Designing a minibinder against a phage-type tail protein

How can a small protein grip a surface where oily side chains lie among charged ones? That was the problem posed by a siphovirus-type tail component RIFT-related domain-containing protein from Bacillales, where leucine, isoleucine and phenylalanine shared the site with several carboxylates. Nothing here comes from a binding experiment: structures and outcomes alike were computed.

The target sequence was: MNGVKFNGVHCKAHQLTLISSKRHLLPENKDTYVEIPHKSGSFLIPDKSLKDVFIDVVFTLKKDTLPELFAAGRLIAAWLTTNDRQPLIFDDDPTYIYNAKVVSGITLEQLTDFEEIADFTVTFRCDPFPKGAV

The starting binder, of 83 residues, was: GRIVIEYLKKRPARPKDTGELVPAYSILLDHYDPDTDDDRAAHVRAYRQPDGTWRVLLPLGEVYAEGVASEDEIIAAAKRLLQ

A script chose the substitutions, always in the binder, and each round was made from and compared with the running best, initially the starting design.

The first round combined P12R, A13W, A24K and G61H. Binder A13 and A24, on neighbouring strands, rested against target F114; P12 grazed target D113, and G61 had no steady partner. The set was predicted to be severely damaging and was dropped. No reliable binding pose emerged, perhaps because larger side chains crowded the space the alanines had left for the phenylalanine.

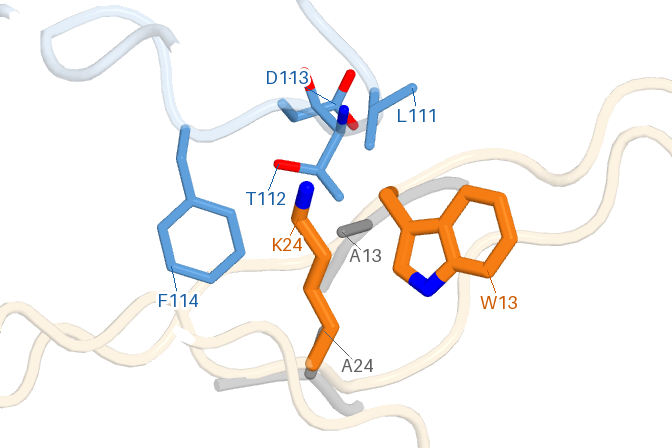
A13W and A24K overlaid on the earlier pose near target L111 to F114, with old side chains gray, new ones orange and target residues blue. In every panel, a dashed line is a polar contact in that particular model; a bond that most other predictions lack is treated as absent in the text.

Next came K9R, R11V and H43R. On the binder's second strand, K9 and R11 formed salt bridges with target E116, and R11 also touched target F114. On the fourth, H43 lay against target T60 and I117 and hydrogen-bonded to D119. This variant was predicted to bind more tightly and became the running best. In a shifted pose, R9 kept its salt bridge and reached target F114, V11 nestled among target L111, T112 and F114, and R43 paired with target D119 while touching I19 and I117. Arginine plausibly suited carboxylates flanked by nonpolar groups, and valine the oily loop, though their contributions could not be separated.

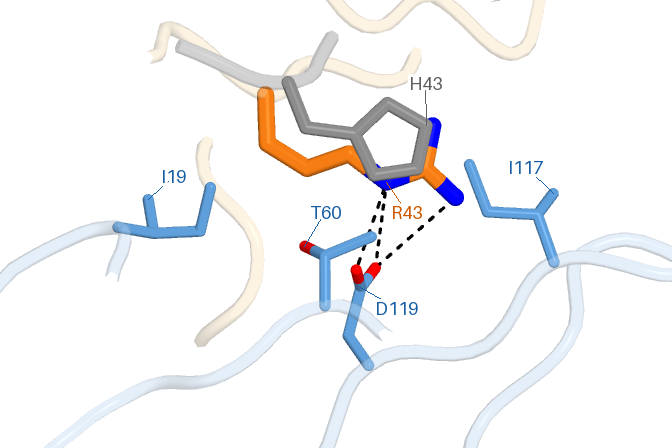
H43R with target I19, T60, I117 and D119.

Round three tried R45Q and L60A. Binder R45 bridged to target D119, hydrogen-bonded to the E109 backbone and touched L111, while L60, in a binder loop, leaned on target V58 and T121. The pair was predicted to be neutral and was not kept. Q45 retained only target L111, and A60 had no steady contact, suggesting that the lost interactions were worth little on balance.

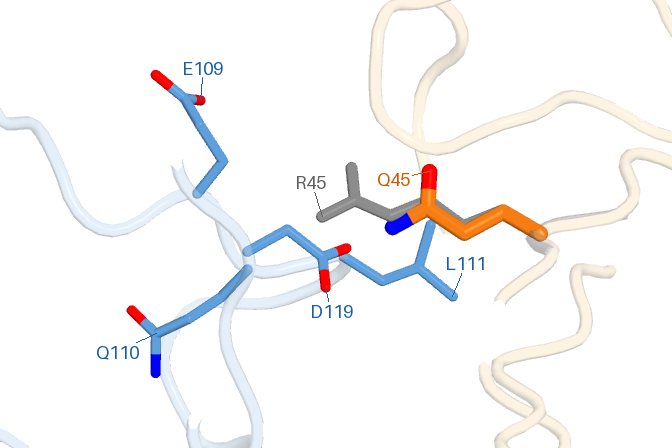
R45Q with target E109, Q110, L111 and D119.

D39E and R43H followed. Binder D39 paired with target K12 and hydrogen-bonded to the N2 backbone; R43 held target D119, I19 and I117. The result was inferior by the score and was set aside. E39 kept only its salt bridge, while H43 lost target I19 and offered D119 just a hydrogen bond. A mostly uncharged histidine was probably a poorer partner for aspartate, although either substitution could have contributed.

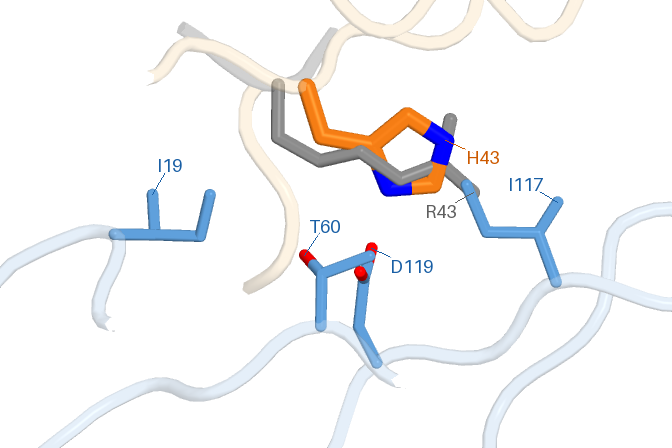
R43H with target I19, T60, I117 and D119.

The fifth round made Y7V, A13S, K16R and S26A. Binder Y7 lay across target K62, E115 and I117, and both Y7 and S26 hydrogen-bonded to E115. A13 and S26 touched target L111, and K16 paired with target E109. Predicted to be strongly deleterious, the variant was discarded. Its placement was uncertain; removing both hydroxyls that served target E115 was one plausible cause.

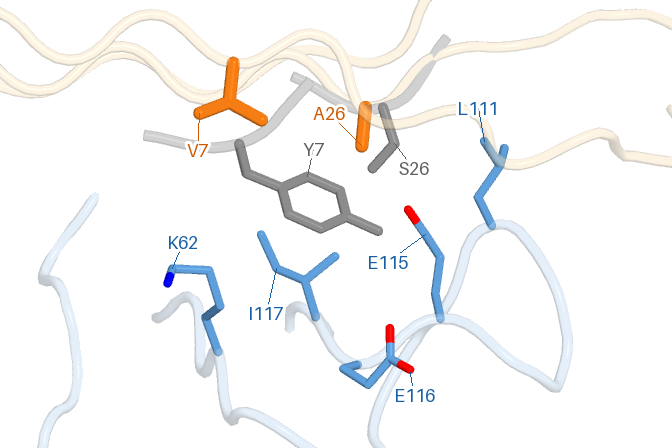
Y7V and S26A overlaid on the earlier pose near target K62, L111, E115 and I117.

In round six, V11Q, L28F and L60R replaced nonpolar residues: V11 at target L111, T112 and F114, L28 at target I117, and L60 at target V58 and T121. The prediction was for far weaker binding, so the running best stood. With no dependable pose, one could only suspect that polar groups in oily surroundings, or a bulky ring at position 28, spoiled the fit.

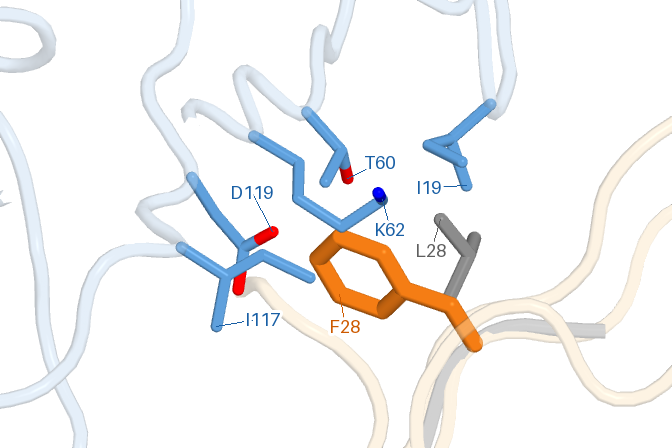
L28F overlaid on the earlier pose near target I19, T60 and I117.

Then came V11R, T36G, D39T and A46V. V11 sat against the target loop bearing F114, and D39 engaged target N2 and K12; T36 and A46 had no regular partners. This combination was predicted to be highly damaging and went no further. The binder found no clear position. Losing the charge opposite target K12 may have mattered, as may exchanging the compact valine for arginine.

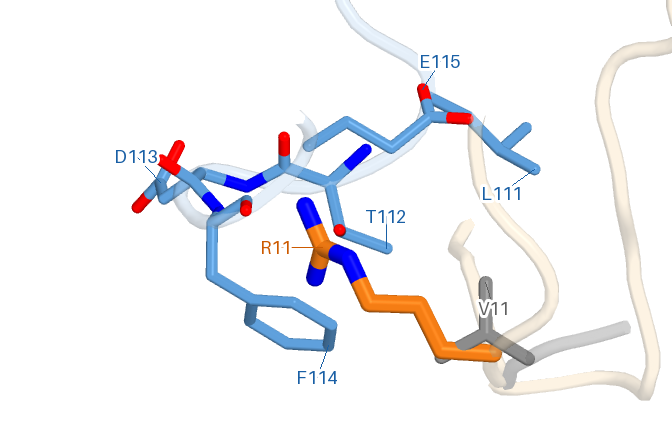
V11R overlaid on the earlier pose near target L111 to E115.

Round eight brought P12Q, S26Y, Y47M and L60I. Binder P12 brushed target T112, S26 and Y47 touched target L111, S26 also bonded to target E115, and L60 met target V58 and T121. By the score it was far inferior, and it was abandoned. No trustworthy complex formed, possibly because tyrosine overfilled the serine's space.

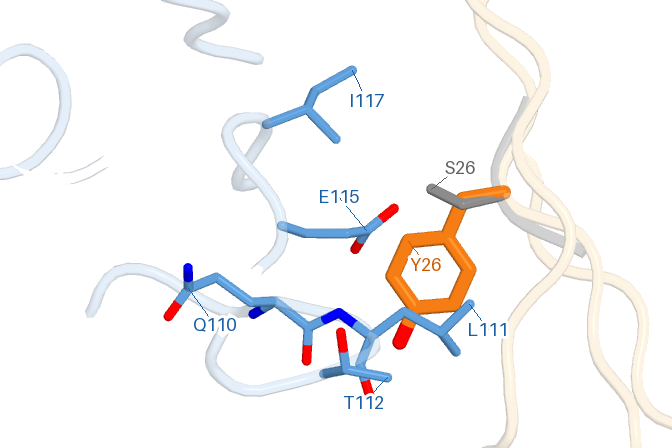
S26Y overlaid on the earlier pose near target L111, E115 and I117.

The ninth round paired Y25F with P59H. Y25 made only glancing contact with target L111, whereas P59, in a binder loop, rested on target V58 and D119. A large deleterious effect was predicted, and neither was retained. The pose was unresolved, but proline's compact, rigid ring may have been needed to shape that loop.

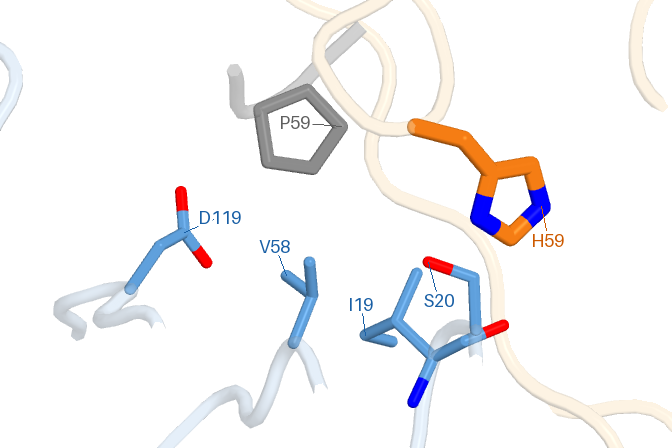
P59H overlaid on the earlier pose near target I19, V58 and D119.

D30E and R45A made up round ten. Binder D30, on the third strand, had no steady contact, while R45 engaged target E109, L111 and D119. The pair was predicted to be beneficial and became the running best. E30 reached target T17 with a hydrogen bond, A45 still touched target L111, and binder P12 settled against target F114, although E6 lost its salt bridge with target K62. As in round three, the salt bridge from position 45 appeared dispensable, perhaps because R43 already satisfied target D119.

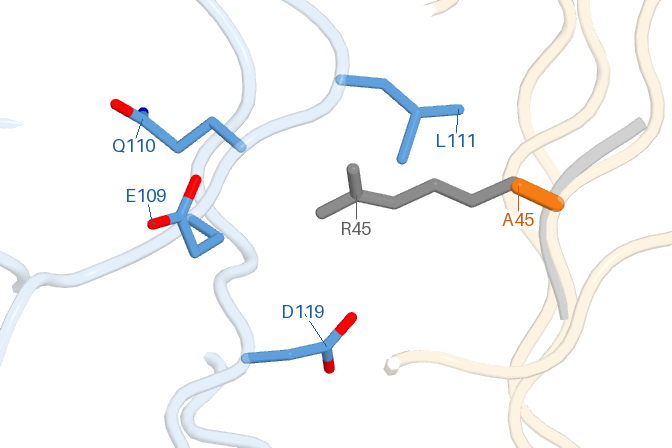
R45A with target E109, Q110, L111 and D119.

Round eleven introduced V11I and E30F, where V11 touched target T112 and F114 and E30 bonded to target T17. These were predicted to be tolerated, without gain, and were not adopted. I11 extended to target L111 and E115, while F30 had no steady partner and P12 left target F114. Gains and losses may have cancelled, or the bond to T17 may have counted for little.

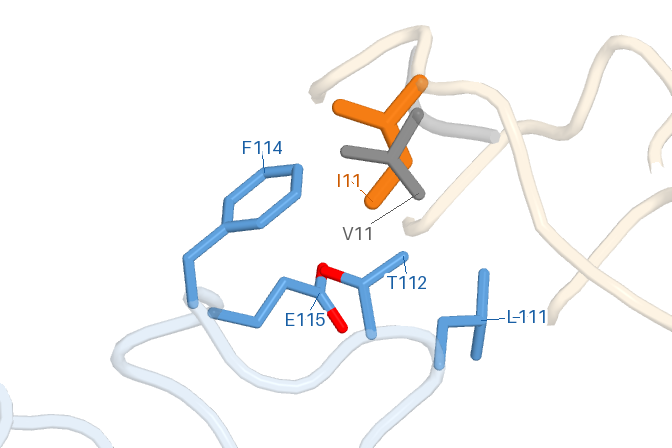
V11I with target L111, T112, F114 and E115.

D37A and P59Y came next. D37 made a backbone-to-backbone hydrogen bond with target M1, and P59 sat against target V58 and D119. Much weaker binding was predicted, and the pair was rejected. No convincing pose remained. Since alanine could still make the backbone bond, suspicion again fell on an aromatic ring replacing the proline, though it was never tested alone.

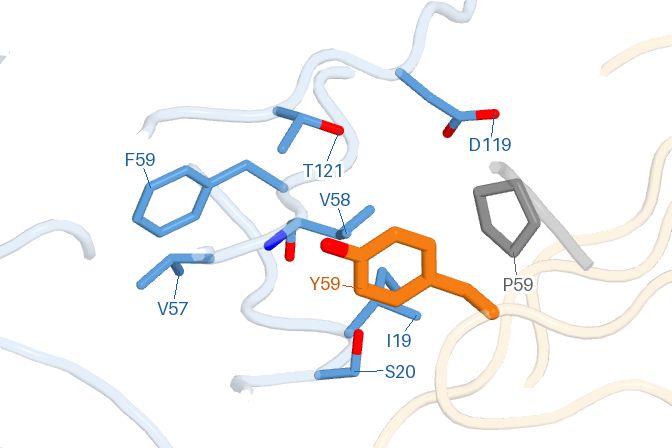
P59Y overlaid on the earlier pose near target I19, V58, D119 and T121.

Round thirteen made E6Q and R9E. E6 just brushed target K62, while R9 lay on target F114 and paired with E116. The substitutions were predicted to be very damaging and were left behind. The binder shifted: Q6 had no steady contact, E9 paired with target K62 but sat close to E116, and Y7 lost target E115 and I117. Turning attraction into repulsion beside E116 was the likely cost.

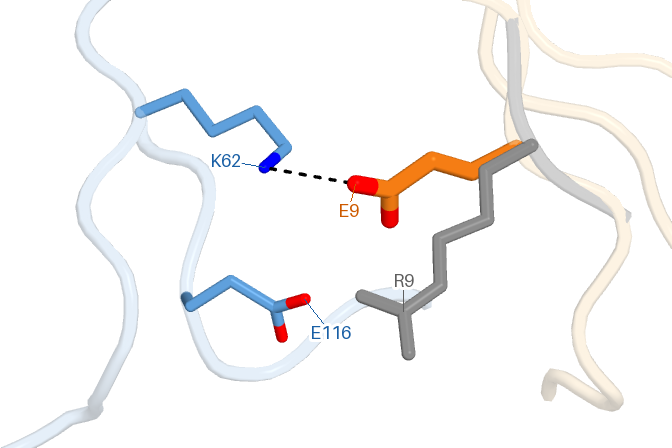
R9E with target K62 and E116, the old binder overlaid on the new pose.

The fourteenth round combined E6V, V11A, Y25I and L60G. E6 and Y25 lightly touched target K62 and L111 respectively, V11 met target T112 and F114, and L60 met target V58 and T121. The variant was predicted to bind more weakly and was not kept. V6 still grazed target K62, but the other new residues made no steady contact, and P12 lost target F114. Because shortening L60 had been tolerated in round three, lost packing at position 11 was a likelier explanation, though glycine could also have loosened the loop.

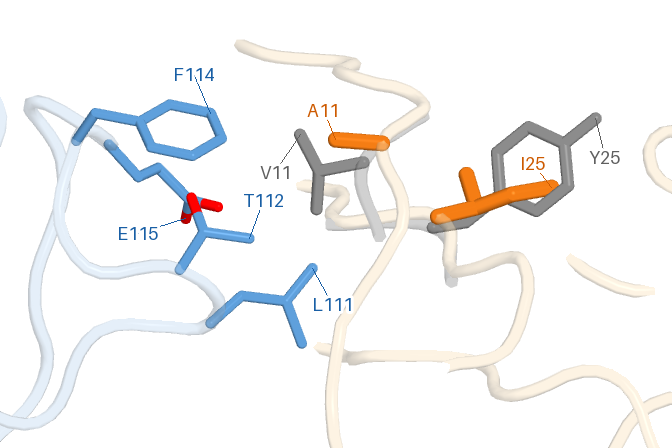
V11A and Y25I with target L111, T112, F114 and E115.

K16H, S26G, L28V and D38E followed. K16 paired with target E109, S26 bonded to target E115, L28 touched target I117, and D38 skimmed target M1. The score placed this variant as greatly inferior, and the running best stayed. It could not be positioned reliably, perhaps because it gave up a charge, a hydroxyl and nonpolar reach together.

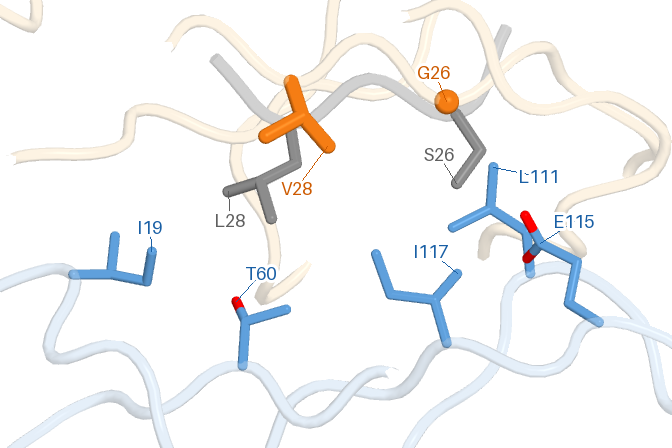
L28V and S26G overlaid on the earlier pose near target T60, L111, E115 and I117.

Round sixteen tried R9K, A41P, R43H and Y47F. R9 held target F114 and E116, and R43 held target I19, I117 and D119. A41 lay lightly against target N2 and T17 to I19, and Y47 against target L111. The set was predicted to be profoundly deleterious and was dropped. No credible pose survived; both arginines were gone, and proline may have disrupted the binder's fourth strand.

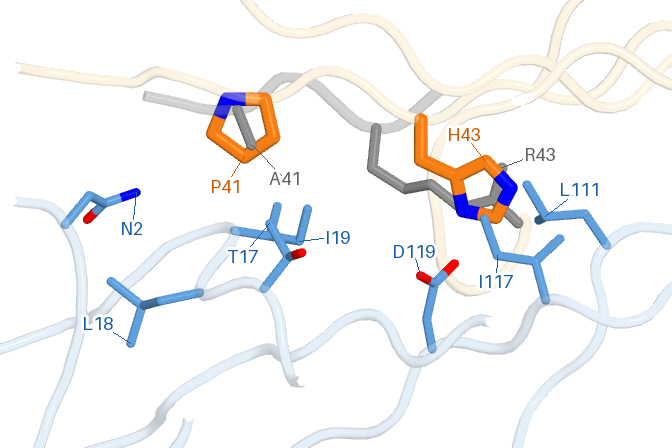
R43H and A41P with target N2, T17, L18, I19, I117 and D119.

Round seventeen made E6P, H31Y, D39E and Y64H. E6 grazed target K62, D39 engaged target N2 and K12, and H31 and Y64 had no steady partners. These were predicted to be advantageous and were carried forward. E39 kept the salt bridge and a hydrogen bond to the target N2 backbone while settling against M1 and N2; the other new residues added no contacts. Binder V11 gained target E115 and L28 gained target T60, while P59 lost target D119. The contacts did not single out a cause, but E39's presence here pointed toward R43H as the liability in round four.

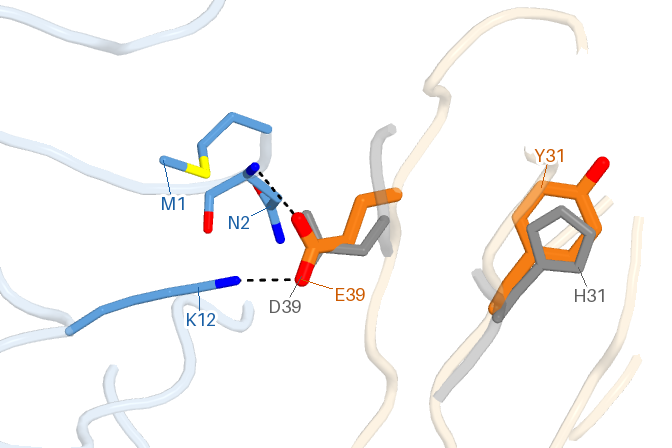
D39E and H31Y with target M1, N2 and K12.

That design was the overall best, far superior to the start by the score, with a confidently predicted interface. It carried E6P, K9R, R11V, D30E, H31Y, D39E, H43R, R45A and Y64H.

Its sequence was: GRIVIPYLRKVPARPKDTGELVPAYSILLEYYDPDTDDERAARVAAYRQPDGTWRVLLPLGEVHAEGVASEDEIIAAAKRLLQ

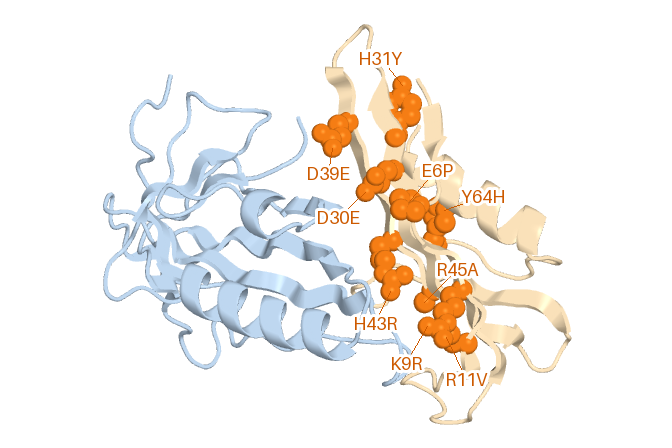
The final complex, with the target pale blue, the binder pale orange and side chains that differ from the start as orange spheres.

What, then, did this target want? Because substitutions always came in groups, each preference remains an inference. The predictions favored arginines at binder positions 9 and 43, meeting target E116 and D119 while lying against nonpolar neighbours, and valine or isoleucine at 11 beside target F114. They favored keeping the hydroxyls of Y7 and S26 for target E115, leucine at 28 for target I117, proline at 59 for target V58, and an acidic residue at 39 for target K12. At position 45, alanine sufficed. They disfavored negative charge near target E116, histidine at 43, polar or very small residues at 11, and combinations placing bulky rings at 13, 26, 28 or 59.